The target is a DUF2203 domain-containing protein from Candidatus Woesearchaeota: MKTFSIEQAERLLPSVDKLVRKAQRLRDKVEWILESHEPVVEVNNETGFHLFVTEQVKVNREFHQLYYKLYGVLEKLAELGVIVTDIDEGLIDFPFKMNGREVLLCWQQGEDKLRFWREFDSALDERKPIVDMDELFAEDKRL

The starting design is a 77-residue minibinder: SEAARKRLRELMKKAYELGEQLFDAIEAKDKAAQKRLFEQFKATVEEIFKVLGENPELNLDGPRYVLERYGGFFINQ

The site is largely helical. Binder helix 1 lies along the target from Val57 to Glu75, with Met12, Tyr16 and Phe23 packed between salt bridges at either end. Helix 2 meets the target loop carrying Leu51 and Phe52, and helix 3 reaches target Arg27, Tyr67 and Tyr71.

Every structure and outcome here is a model's prediction, not an experimental finding. Each step mutates the parent, meaning the best design so far, and is judged against it.

## Step 1: F23N

In predicted binding, F23N is a large step backward from the parent. Binder Phe23 lies against target Leu51, Val57, Asn60, Arg61 and His64, whereas asparagine reaches only Val57, and the binder shifts. A small polar amide probably cannot replace the broad surface of the ring. Phe23 stays.

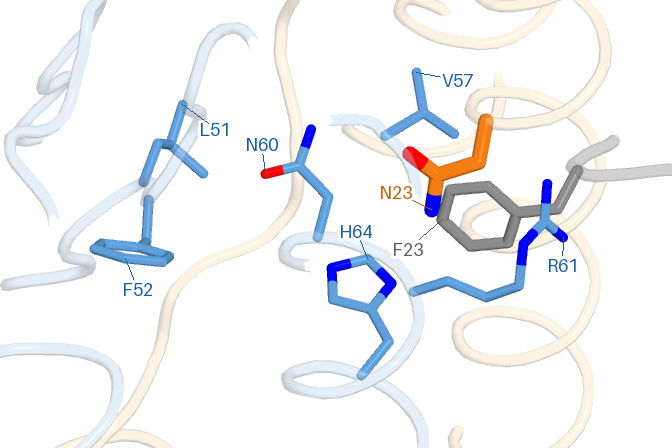
F23N near target Leu51, Val57, Arg61 and His64, with the old side chain gray, the new one orange and target residues blue. Dashes in these pictures mark polar contacts in a single prediction; only those that persist from model to model count as bonds in the text.

## Step 2: R9E, K13V, Y16K, Y70I

Together, R9E, K13V, Y16K and Y70I are predicted to be highly unfavorable for binding. The variant cannot be placed reliably and is dropped. In the parent, Arg9 pairs with target Glu75, and Tyr16 covers target His64, Gln65 and Tyr68; the other two positions make little contact. Charge reversal at 9 and ring loss at 16 are plausible causes, though neither is isolated.

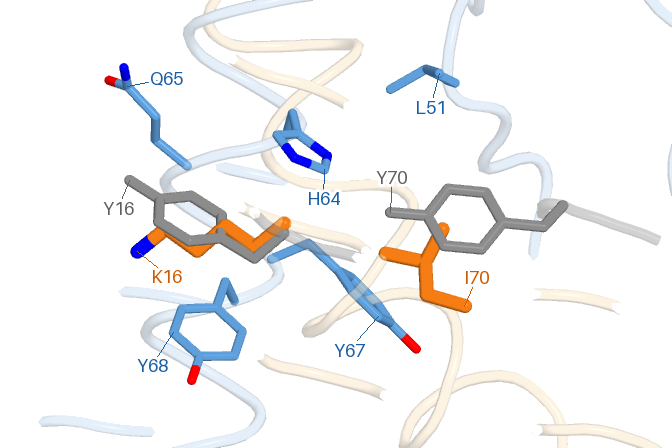
Y70I and Y16K, overlaid on the parent's pose, with target Leu51, His64, Tyr67 and Tyr68.

## Step 3: M12W, F23T, E68S, R69L

Once M12W, F23T, E68S and R69L are in the sequence, expected affinity is far lower. No dependable binding geometry emerges, and the parent stands. Losing binder Phe23 echoes step 1, but a bulky tryptophan might also fit poorly where Met12 meets target Tyr71.

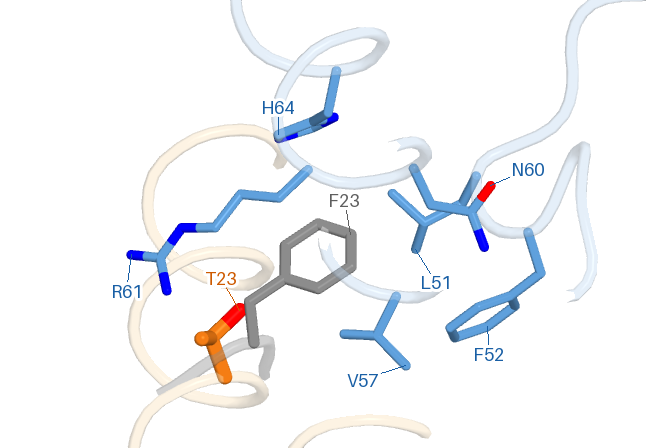
F23T, overlaid on the parent's pose, among target Leu51, Val57, Asn60 and His64.

## Step 4: L58P

When L58P is modeled, the complex is stabilized. Binder Leu58, in a loop, has no consistent partner, but proline rests against target Ile83 and Phe120. The binder repositions, adding packing from its Arg5 to target Glu75 and Ala78, and from its Ile26 to target Phe52. Proline restricts the backbone and may hold the loop against this nonpolar patch. This variant becomes the parent.

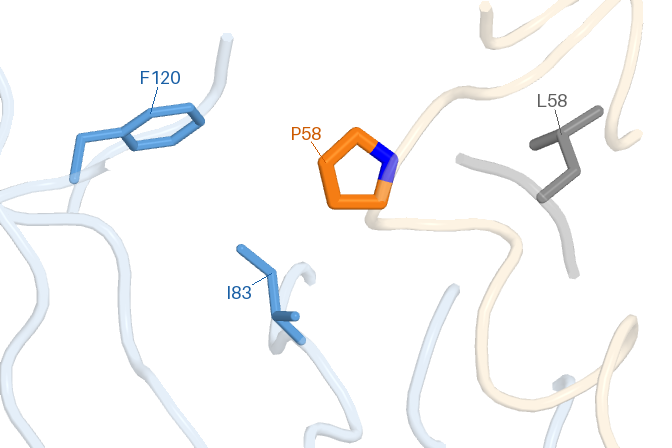
L58P beside target Ile83 and Phe120, with the old binder overlaid on the new pose.

## Step 5: F41Y, N59L, D61N, F74V

In terms of computed binding, the combination of F41Y, N59L, D61N and F74V improves on the parent. Binder Leu59 packs against target Ala78 and Gly81, where asparagine only grazes Ala78, and binder Asn61 gains a hydrogen bond to the backbone of target Val84. Binder Tyr41 keeps the old ring's partners, target Phe49 and Leu51, while Val74 gives up packing with target Thr47 and Gly48. Binder Lys42 also gains a salt bridge to target Glu46.

The new contacts at 59 and 61 could explain the gain, but no mutation can be credited alone. All four are carried forward.

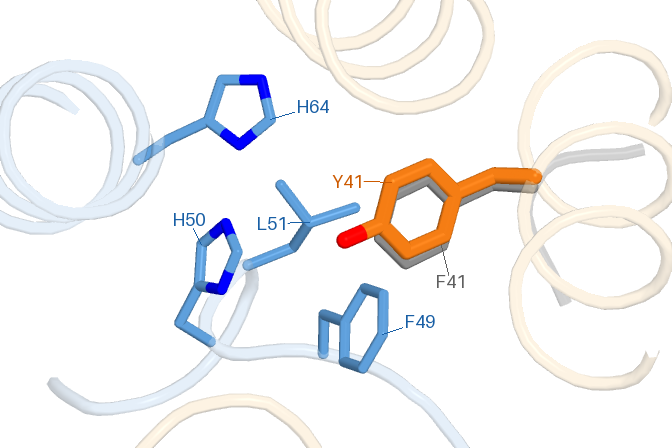
F41Y with target Phe49, His50, Leu51 and His64.

## Step 6: P63G

P63G is about neutral for predicted binding. Binder Pro63 sits against target Tyr71 and Leu74, and glycine, lacking a side chain, only brushes Tyr71. A few other contacts lapse too, but binder Tyr65 and Arg69 make new ones with target Asp88, which may compensate. The parent keeps Pro63.

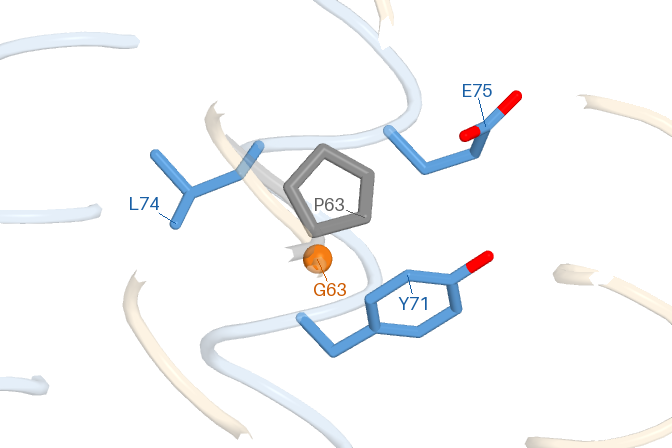
P63G beside target Tyr71, Leu74 and Glu75.

## Step 7: F23P, I48K, F73L, I75L

With F23P, I48K, F73L and I75L in place, predicted affinity falls sharply. The binder's position becomes uncertain, and the set is discarded. Proline at 23 removes the ring and may distort helix 1. The parent's Phe73 also has contacts at stake: packing with target Phe49 and Val53, and a backbone hydrogen bond to Gly48. Binder Ile48 and Ile75 have no regular target partners, although a charge at 48 could disturb the fold.

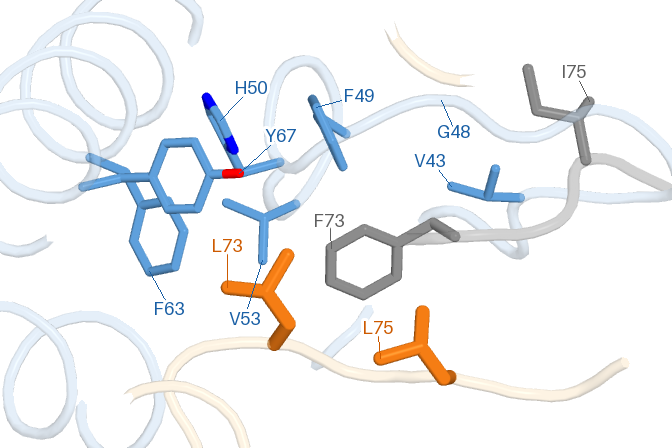
F73L and I75L, overlaid on the parent's pose, near target Gly48, Phe49, His50 and Val53.

## Step 8: V74A

Modeling V74A leaves the complex about as stable as before. Binder Val74 only skims target Glu46, and alanine similarly skims target Asn44, so there seems to be little to lose by shortening this side chain. Val74 is retained.

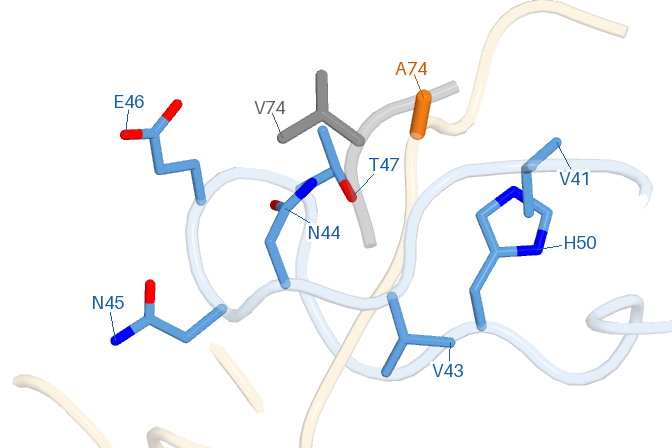
V74A near target Asn44, Asn45, Glu46 and Thr47.

## Step 9: L8I, F38Y, Y70W, N76L

For predicted binding, L8I, F38Y, Y70W and N76L together are neither a gain nor a loss. By now the parent's Tyr70, initially without a lasting contact, nestles among target Val30, Glu31, Leu34, Phe63, Tyr67 and Leu70 and hydrogen-bonds to Glu31. Tryptophan keeps these partners and adds target Arg27 and His50, while binder Leu76 reaches target Val53.

Meanwhile, binder position 8 loosens from target Tyr71, and position 38 leaves target Phe52. Gains and losses may cancel, and none of the mutations is kept.

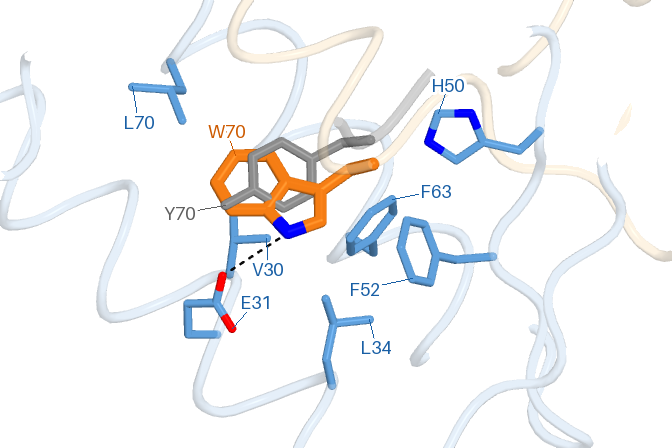
Y70W among target Val30, Glu31, Leu34, His50 and Phe63.

## Step 10: I26F

I26F is computed to be roughly neutral for binding. Either side chain at binder position 26 leans on target Val57. The larger ring finds no additional partner, which may be why its extra surface brings no benefit. Ile26 stays.

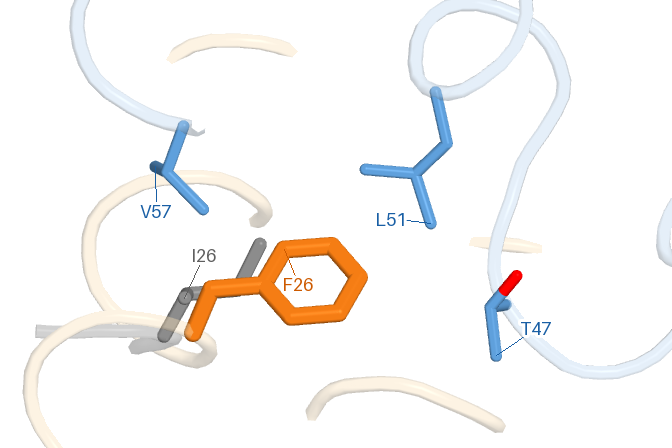
I26F with target Thr47, Leu51 and Val57.

## Step 11: N61R

Once N61R is in the sequence, expected affinity is essentially unchanged. Arginine trades the hydrogen bond to the backbone of target Val84 for packing against Val84 and Thr85, and brings a positive charge near target Arg118. The packing may offset both the lost bond and the repulsion. The parent keeps Asn61.

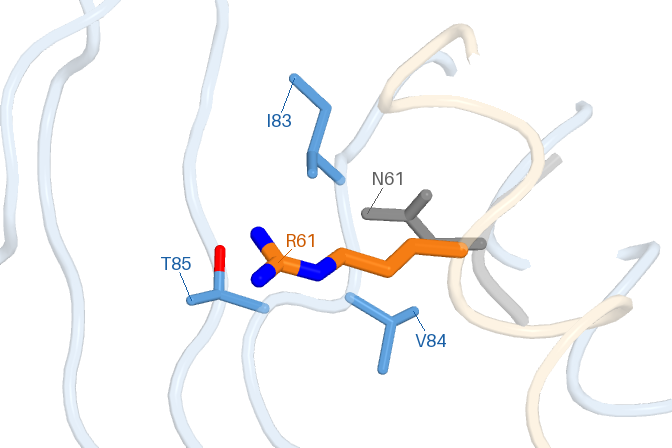
N61R beside target Ile83, Val84 and Thr85.

## Step 12: F38L

When F38L is modeled, the stability of the complex is largely unaffected. Binder Phe38 contacts target Phe52, while leucine settles against target Thr47 instead. An aromatic ring appears dispensable here, but the mutation offers no advantage and is not adopted.

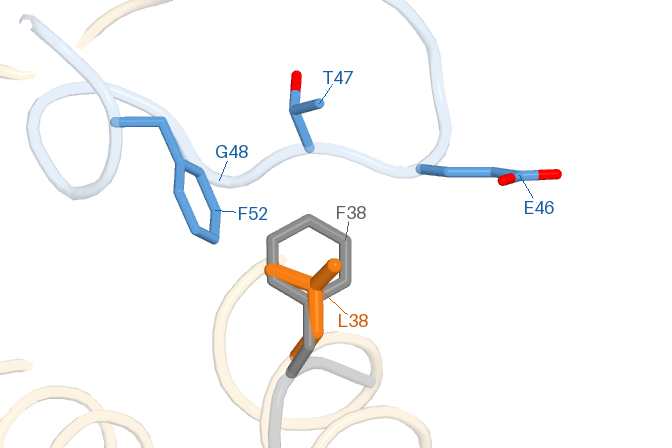
F38L near target Glu46, Thr47, Gly48 and Phe52.

## Step 13: R5K, M12A, F23Y, L67T

In predicted binding, R5K, M12A, F23Y and L67T together are a major setback. With no trustworthy placement for the variant, only the parent's contacts offer clues. Its Met12 spans target Tyr67, Tyr68 and Tyr71, and its Leu67 also meets target Tyr67, so shrinking both probably removes nonpolar packing. The milder changes at 5 and 23 may contribute as well. The parent is unchanged.

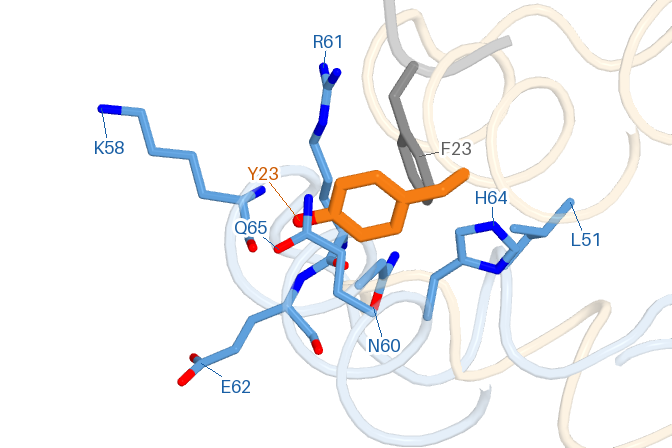
F23Y, overlaid on the parent's pose, among target Leu51, Asn60, Arg61 and His64.

## Step 14: Y16F, P58L, L67Y, Q77N

As a group, Y16F, P58L, L67Y and Q77N are unfavorable for modeled binding. Binder Phe16 preserves the tyrosine's contacts, and position 77 stays unengaged. Restoring leucine at 58 loses the packing with target Ile83, while binder position 67 moves from target Tyr67 to Tyr71. Step 4 makes the loss of proline a reasonable suspect, though it is not isolated here. The group is set aside.

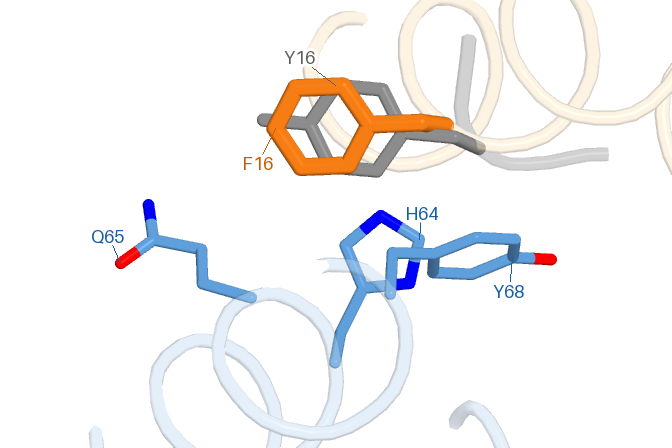
Y16F against target His64, Gln65 and Tyr68.

## Step 15: I75P

With I75P in the sequence, predicted affinity is lower. Neither residue holds a contact with the target, so local contacts do not explain the result. The binder does shift, and its Arg5, Leu8 and Met12 lose some packing as other contacts form. Proline may act indirectly by reshaping the terminal loop. Ile75 remains.

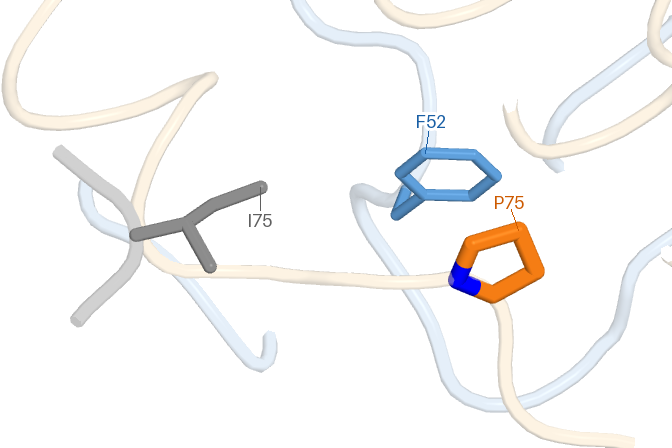
I75P and target Phe52, with the old binder overlaid on the new pose.

## Step 16: M12R

When M12R is modeled, the complex is strongly destabilized. Of methionine's partners, target Tyr67, Tyr68 and Tyr71, arginine keeps only Tyr71, while picking up target Phe49. The binder moves, and its Arg5 loses the salt bridge to target Glu75. A charged group is probably costly to bury where a flexible, nonpolar side chain fits among the rings. Met12 is kept.

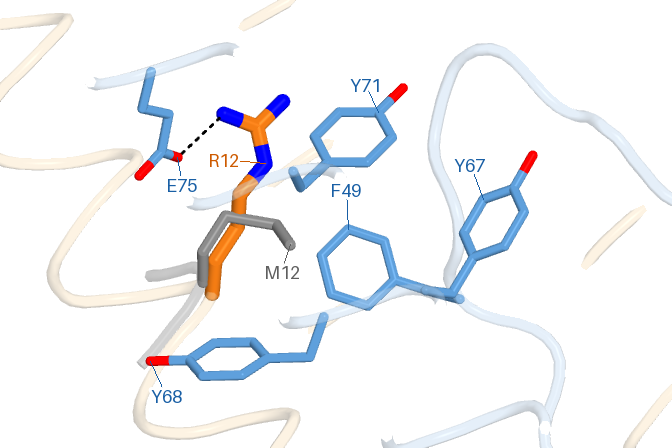
M12R among target Phe49, Tyr67, Tyr68 and Tyr71.

## The final design

The best design comes from step 5 and carries F41Y, L58P, N59L, D61N and F74V. It is predicted to bind far better than the starting design, and its interface is modeled with confidence.

Its sequence is: SEAARKRLRELMKKAYELGEQLFDAIEAKDKAAQKRLFEQYKATVEEIFKVLGENPEPLLNGPRYVLERYGGFVINQ

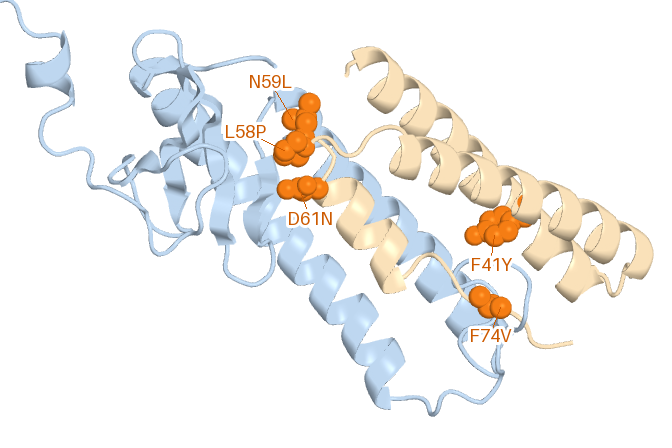
The whole final complex, with the target pale blue, the binder pale orange and side chains that differ from the start as orange spheres.

## What this target wants from a binder

The predictions favor an aromatic and nonpolar face on binder helix 1. The clearest evidence is for Phe23, spanning target Leu51, Val57, Asn60, Arg61 and His64, and for Met12 among the target's tyrosines. A ring at binder position 16 covers target His64, Gln65 and Tyr68. Complementary charges flank this face, with binder Arg5 and Arg9 at target Glu75 and binder Glu20 and Asp24 at target Arg61, although none is tested alone.

Further along, the models favor proline at binder position 58, against target Ile83. Binder Leu59 and Asn61 add packing and a hydrogen bond to the target backbone, but their benefit is seen only within a group. A large aromatic residue at 70 fits the patch around target Val30, Leu34 and Phe63, and rings at 41 and 73 meet target Phe49.

Binder positions 26, 38, 61, 63 and 74 tolerate the single substitutions tried, and the salt bridge from binder Lys42 repeatedly disappears without a clear penalty. The predictions argue against a small polar residue at 23, arginine at 12 and proline at 75. Combinations that alter Phe23, or that reverse the charge at 9 while removing the ring at 16, are also strongly disfavored.